Designing a nanobody against a Cryptosporidium TPR repeat protein

The target is a TPR repeat protein from Cryptosporidium, or possibly one domain of it. The site is almost entirely helical. Its nonpolar residues include I8, L11, L15, L19, I21, A22 and L26, set among polar and charged ones such as Q14, N18, K25, K48 and H52.

Target sequence: MPDKDKEIKVLKMQLDSNLSIAYLKLQDYPNAIHYANKALEYESNNLKALHHKCIALFELSEYKQCVECADIALKVEPNNVVFKKVRYNALLKQKQYISKSKKIVSCTI

Starting nanobody: QVQLQESGGGLVQAGGSLRLSCAASGRTFSILVMAWFRQTPGKEREFVAAIILIGGNTLYADSVKGRLTISRGNAKNTVSLQMNVLKPDDTAVYYCAAISPGGSEEDVYWGQGTQVTVSS

This is the structural model for those sequences.
């Protein structure tokens, strides 16, 4: 029964996505990413799971990965303002980090 | 707003059983999933079991599979956690969660928690 197997996998993906939300609200960002990734294994373009992952990556200061995650979502919905905003904020943070690192090296010399 | 009321916690000897219950009230129309999490002092809250309210599909943490069973209760938006063959490691505060992933903001509602203590 191929259709039954697909329905069960979709339901399991939905549960994984909902667990990622619960872990985001607990501020347990590693587990939020883990369950978002489990949902993305079934549906790699799942915008809700990508959003949960972006939030968690941003809070972990993983800005490069956050931008990459947002870019996947923007390929699906190029005008999605939520992902545009997340991407912009992560790029700004990444730029601020690079600028700080250059100041530290300069002061050491 | 959703309110969650948990019941059924208590003290039990190892090998024993408990049945926890959680009822959701308020604006419950958008709840898709109800779940149980647990927490021991000094540790983060960990997933135990979840159920999709429509259709009844379930998911369990590996550590509890086969011993704990989540099910829908008799009343709408009520779930139970049947806990069998309890071990001291199952001692924790058990929290009910209701998950509403719809709309522009995703919401998770938590109960107050109920203490489960398993003595050796």
């Amino acid at each position: 029964m191929p259709d039954k197997d697909k329905e069960i996998k979709v339901l399991k993906m939905q549960l994984d996505s909902n667990l990622s939300i619960a872990y985001l609200k607990l501020q347990d960002y590693p587990n939020a990413i883990h369950y978002a990734n489990k949902a993305l294994e079934y549906e790699s373009n799942n915008l809700k799971a990508l959003h949960h992952k972006c939030i968690a990556l941003f809070e972990l200061s993983e800005y490069k990965q956050c931008v990459e995650c947002a870019d996947i979502a923007l390929k699906v919905e190029p005008n999605n303002v939520v992902f545009k905003k997340v991407r912009y904020n992560a790029l700004l943070k990444q730029k601020q980090y690079i600028s700080k690192s250059k100041k530290i090296v300069s002061c050491t010399i | 707003q959703v309110q969650l009321q948990e019941s059924g916690g208590g003290l039990v000897q190892a090998g024993g059983s408990l049945r926890l219950s959680c009822a959701a009230s308020g604006r419950t129309f958008s709840i898709l999933v109800m779940a149980w999490f647990r927490q021991t002092p000094g540790k983060e809250r960990e997933f135990v079991a979840a159920i999709i309210l429509i259709g009844g599909n379930t998911l369990y943490a590996d550590s509890v599979k086969g011993r704990l069973t989540i099910s829908r209760g008799n009343a709408k938006n009520t779930v139970s956690l049947q806990m069998n063959v309890l071990k001291p490691d199952d001692t924790a505060v058990y929290y009910c969660a209701a998950i509403s992933p719809g709309g522009s903001e995703e919401d998770v509602y938590w109960g107050q928690g109920t203490q489960v203590t398993v003595s050796s």

Both chains are numbered sequentially, with no antibody numbering scheme. Mutations are always in the binder, whose variable loops are CDR1, CDR2 and CDR3. All structures and outcomes here come from computation, not measurement. The starting design, which cannot be placed reliably on the target, is the best design so far.

Problem. What does I99→V do in CDR3, together with G102→D?

Solution. Predicted affinity is lower. Position 99 loses a methyl group and position 102 gains a negative charge, but neither design has a dependable pose to explain the result.

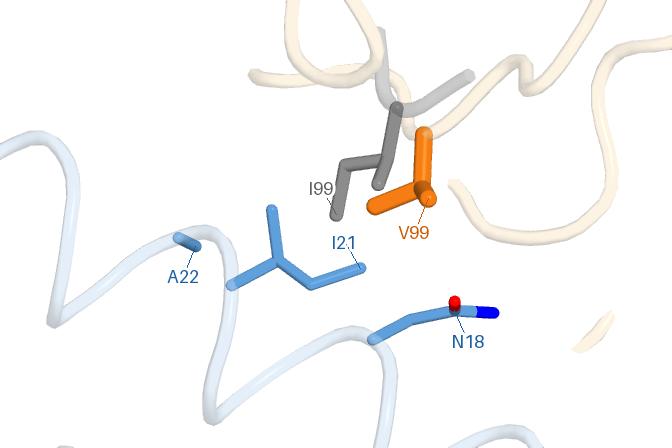
I99→V near target N18, I21 and A22, with the old side chain gray, the new one orange and target residues blue. Dashes in these pictures mark polar contacts in a single prediction; the text goes by what most predictions agree on, which may be fewer bonds.

Problem. How does CDR3 respond to I99→R + P101→V + G102→A + V108→I?

Solution. This candidate has lower predicted affinity. It adds a positive charge and removes proline's backbone constraint, and its placement remains uncertain.

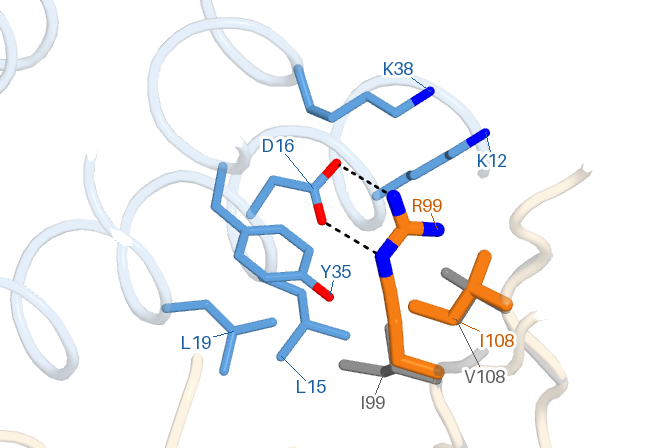
I99→R and V108→I near target L15, D16 and L19, with the old binder laid onto the new pose.

Problem. What follows from V33→R in CDR1 with I99→T + G102→M in CDR3?

Solution. Predicted affinity falls. Two nonpolar side chains become charged or polar and glycine gives way to methionine, with no trustworthy contacts to interpret.

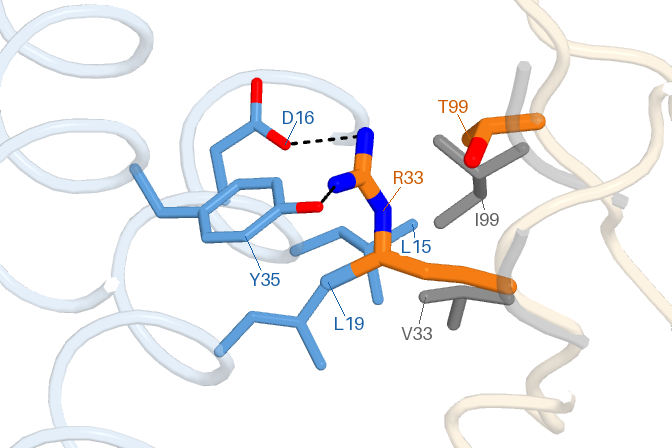
V33→R and I99→T near target L15, D16, L19 and Y35, with the old binder superimposed.

Problem. What about L32→Y + E106→L, in CDR1 and CDR3?

Solution. The prediction is for lower affinity. Adding an aromatic ring and removing an acid leaves the binding mode unresolved.

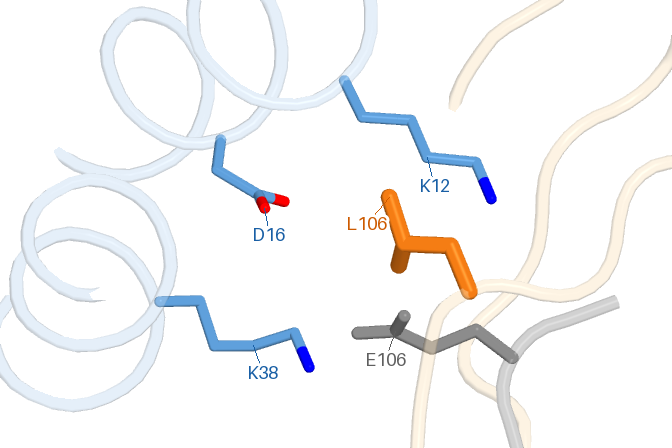
E106→L near target K12, D16 and K38, with the old binder superimposed.

Problem. How does I51→V + I52→F + L59→I in CDR2 fare alongside I99→A in CDR3?

Solution. It comes out lower in predicted affinity. These swaps alter the size and shape of nonpolar side chains, but yield no credible pose.

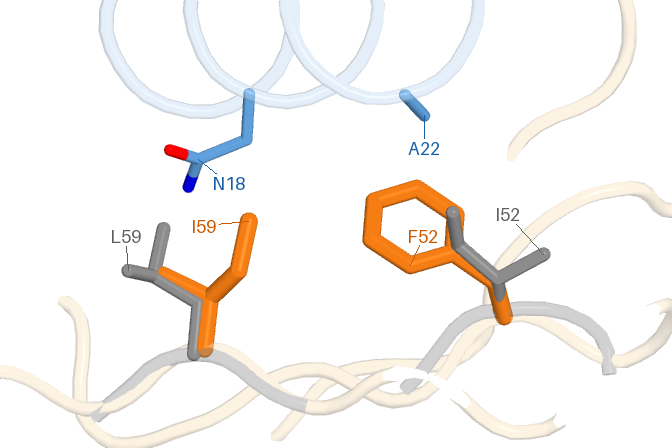
I52→F and L59→I near target N18 and A22, with the old binder superimposed.

Problem. What happens with N57→Q in CDR2 and P101→R + G102→W in CDR3?

Solution. Predicted affinity drops. All three side chains grow, and where they meet the target is uncertain.

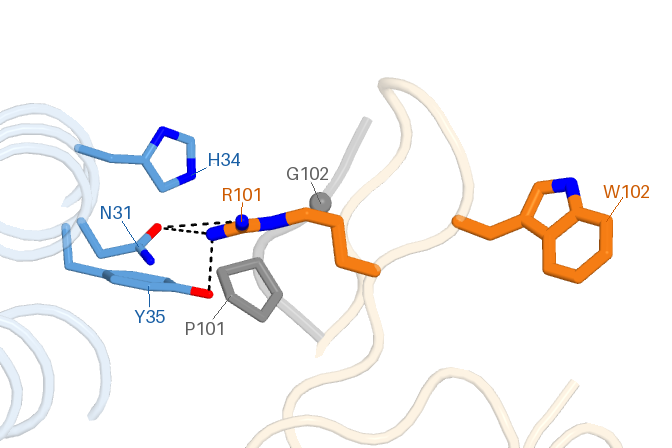
P101→R and G102→W near target N31, H34 and Y35, with the old binder superimposed.

Problem. What is the effect of V33→H in CDR1 with I52→W + T58→E in CDR2?

Solution. Predicted affinity is lower, and the new rings and charge bring no reliable placement. The unmodified starting sequence is still the best design so far.

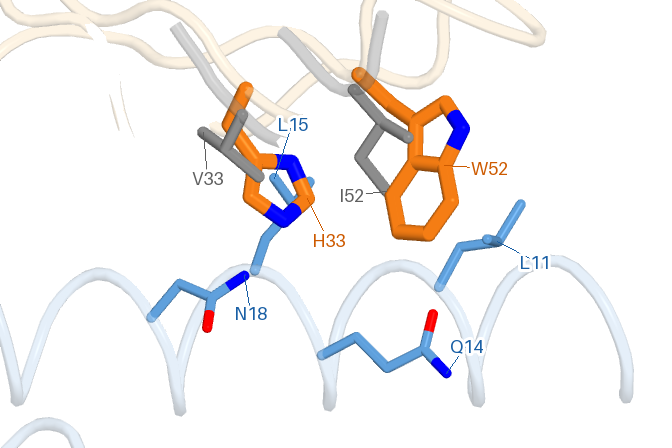
V33→H and I52→W near target L11, Q14, L15 and N18.

Problem. What comes of I99→M + S100→A + G102→D + S104→P, all in CDR3?

Solution. Predicted affinity is far higher, and this becomes the best design so far. A well-defined pose appears. The binder's M99 rests against target N18 and A22, where a flexible, unbranched side chain may fit well, and its D102 forms a salt bridge with target K48. Its A100 and P104 make no lasting contact, though they could shape the loop. Credit belongs to the group: G102→D was also in the first candidate, so it does not guarantee a gain.

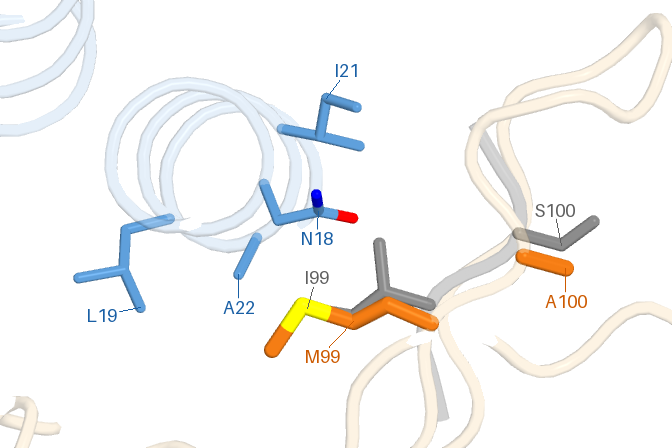
I99→M and S100→A near target N18, L19, I21 and A22.

Problem. On this background, what does moving a CDR3 proline by P101→L + D107→P do?

Solution. Predicted affinity is far lower, and the pose is no longer reliable. The binder's P101 had touched target N18 and made a backbone hydrogen bond to target K48, while its D107 had no steady partner. The pair may disturb the loop's shape, but neither mutation can be blamed alone.

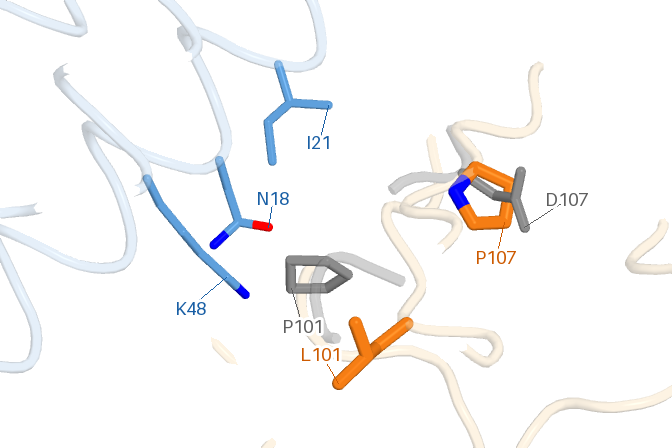
P101→L and D107→P near target N18, I21 and K48, with the candidate laid onto the earlier pose.

Problem. How does N57→G + T58→I + L59→Y in CDR2 combine with P101→I in CDR3?

Solution. The combination lowers predicted affinity. The binder's Y59 keeps leucine's contact with target L15, reaches target L19 and hydrogen-bonds to target K38. But G57, lacking a side chain, only grazes target L11, and I101 loses the backbone bond to target K48 and most contact with target N18. Position 58 stays marginal.

Elsewhere, the salt bridge to target K48 passes from binder D102 to E106, binder V108 reaches target A22, and binder E105 loses a backbone hydrogen bond to target K25. The losses apparently outweigh the gains.

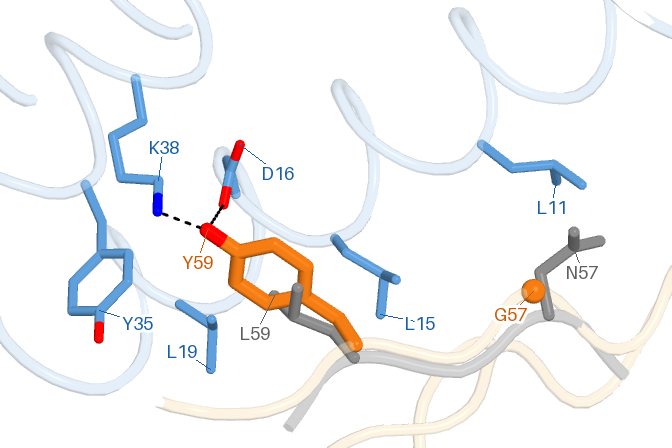
L59→Y and N57→G near target L11, L15, L19 and K38.

Problem. What about L32→G + I51→S + L59→Y + V108→T, spread over all three loops?

Solution. Predicted affinity falls steeply, and the placement becomes uncertain. Previously, binder L32 had no steady contact, I51 brushed target L15, L59 lay against it, and V108 sat on target I21 and K25. Threonine puts a hydroxyl into that last, largely nonpolar contact, which may be costly, and trimming positions 32 and 51 could loosen the binder's own structure.

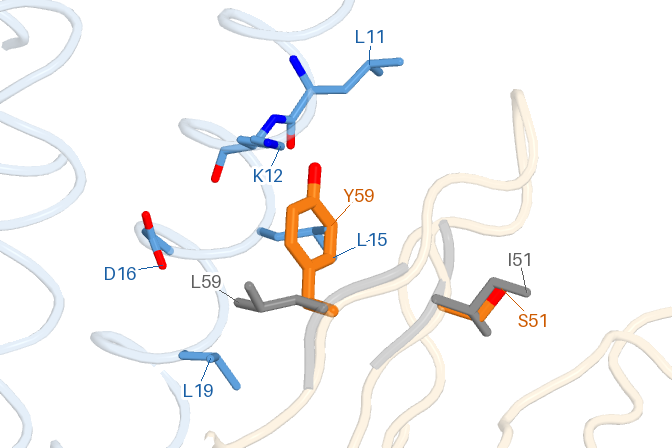
L59→Y and I51→S near target L11, L15 and L19, with the candidate laid onto the earlier pose.

Problem. What does L32→N in CDR1 do when paired with P101→L in CDR3?

Solution. Predicted affinity is essentially unchanged, so the best design so far stays. Binder position 32 still has no steady partner. L101 preserves proline's contacts with target N18 and K48 and adds target Q14. Binder V108 gains target A22, while binder E105 loses its bond to target K25. Leucine at 101 can evidently be tolerated.

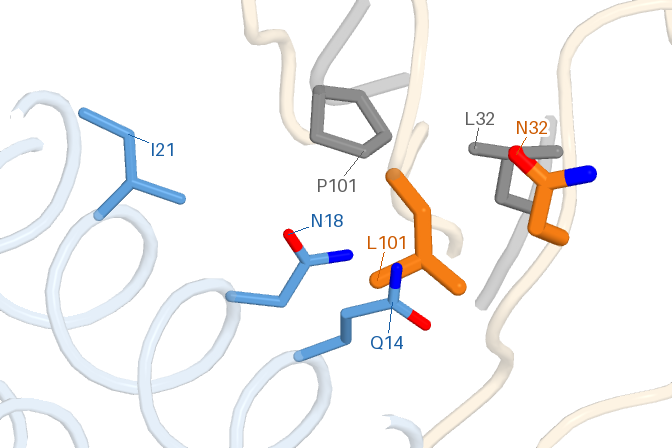
P101→L and L32→N near target Q14, N18 and I21.

Problem. Where does I52→L + L59→V in CDR2 lead, with P101→I + E106→Y in CDR3?

Solution. It leads to far lower predicted affinity and no dependable pose. All four positions had made contact: binder I52 with target L11 and L15, L59 with target L15, P101 with target N18 and K48, and E106 with target I21 and H52. A bulky, neutral tyrosine may fail to reproduce glutamate's hydrogen bond to that histidine, although this candidate does not isolate the cause.

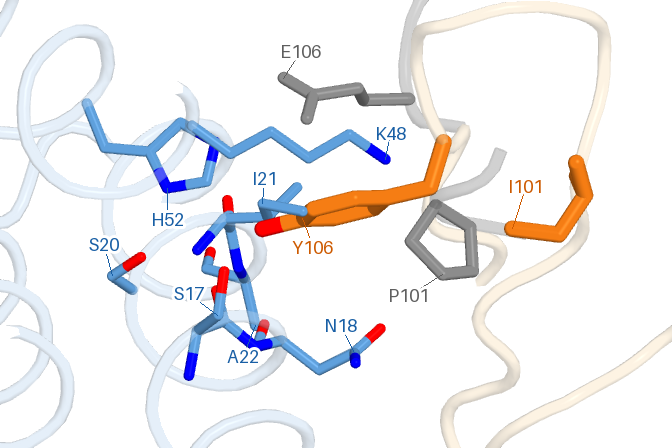
E106→Y and P101→I near target N18, I21, K48 and H52, with the candidate laid onto the earlier pose.

Problem. What results from I52→A + N57→I in CDR2 plus P101→L in CDR3?

Solution. Predicted affinity is higher, making this the best design so far. The binder's N57 touched only target L11, whereas I57 spans target I8, L11 and K12, a stretch suited to a nonpolar side chain. A52 gives up isoleucine's firm contact with target L11 and L15, and L101 merely skims target K48. Binder L32 and V33 now meet target Q14, while binder E105 loses its bond to target K25. The broader reach at 57 is a plausible contributor, but the three mutations act together.

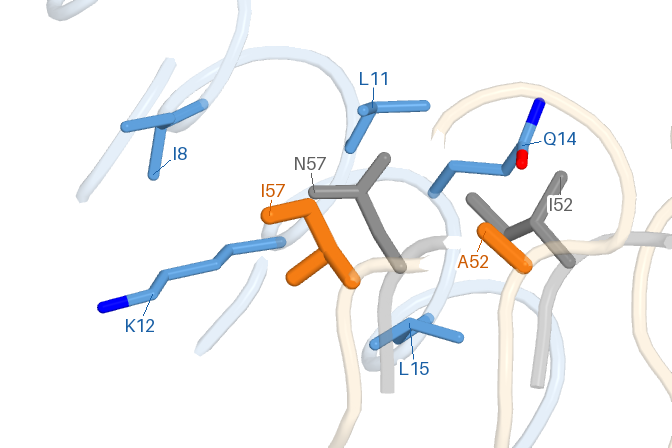
N57→I and I52→A near target I8, L11, K12, Q14 and L15.

Problem. What do F29→S in CDR1 and D107→P in CDR3 change?

Solution. Predicted affinity rises, and both mutations are carried forward. Neither position holds a steady target contact before or after, so contacts do not explain the gain. L101 and P107, which fared badly together earlier, now coexist, suggesting that their effect depends on the surrounding sequence.

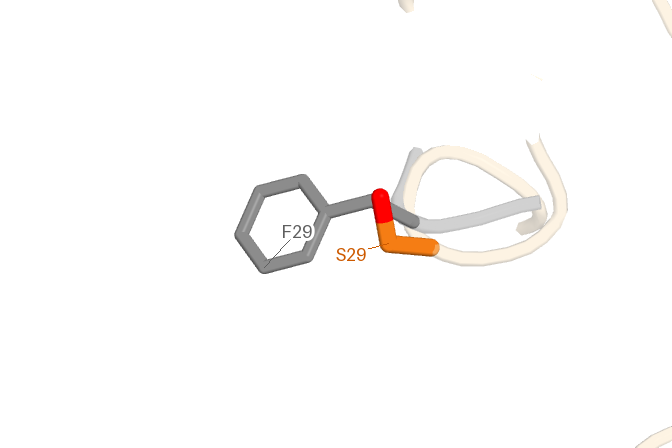
F29→S, with no target residue close enough to be drawn.

Problem. How does L32→Y + I51→F + V108→L, one mutation per loop, turn out?

Solution. Predicted affinity is far lower, and the candidate is set aside. The binder's Y32 turns a faint contact with target N18 into a hydrogen bond, its T58 gains a backbone bond to target K12, and its L59 reaches target L19. However, F51 loses a light touch on target L15, and L108 keeps target A22 and K25 but loses I21. Binder V33 also leaves target Q14, and framework F37 leaves target L19 and A22. The larger side chains may shift the binder, costing more in packing than the new bonds repay.

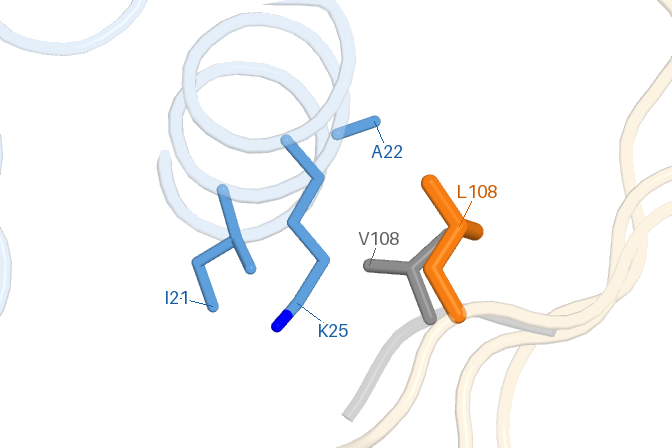
V108→L near target I21, A22 and K25.

The best design overall carries F29→S + I52→A + N57→I + I99→M + S100→A + P101→L + G102→D + S104→P + D107→P. Its predicted affinity is far higher than the start's, and its interface is modelled with confidence.

Final sequence: QVQLQESGGGLVQAGGSLRLSCAASGRTSSILVMAWFRQTPGKEREFVAAIALIGGITLYADSVKGRLTISRGNAKNTVSLQMNVLKPDDTAVYYCAAMALDGPEEPVYWGQGTQVTVSS

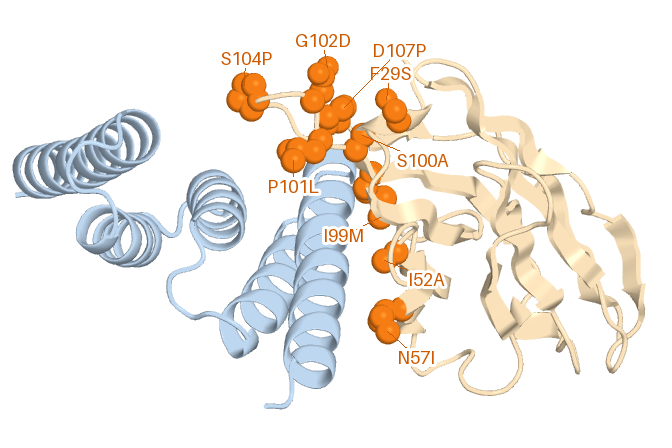
The final complex, with the target pale blue, the binder pale orange and side chains that differ from the start as orange spheres.

What does this target want from a binder? The predictions favor broad, mostly nonpolar coverage of its helical face. In the loops, that means isoleucine at 57 against target I8 and L11, leucine at 59 against target L15, and a compact valine at 33 against target Q14, L15 and N18. Flexible M99 meets target N18, and small, branched V108 fits target I21, A22 and K25.

The framework matters too. The binder's aromatic F37 and F47 cover target L19 and Y23, with F37 extending to target A22 and L26 and F47 adding a backbone hydrogen bond to target Y23. Binder R45 and W110 also lie against target L26. A polar anchor comes from binder E106, hydrogen-bonded to target H52, whereas the earlier D102 salt bridge is not among the final contacts. Binder E44 sits near the like-charged target D28, an untested possible liability.

The predictions argue against combinations that make position 108 polar or larger, replace E106, strip the side chain from 57, or trade packing for new hydrogen bonds. Since every candidate changes several residues, these preferences are inferences.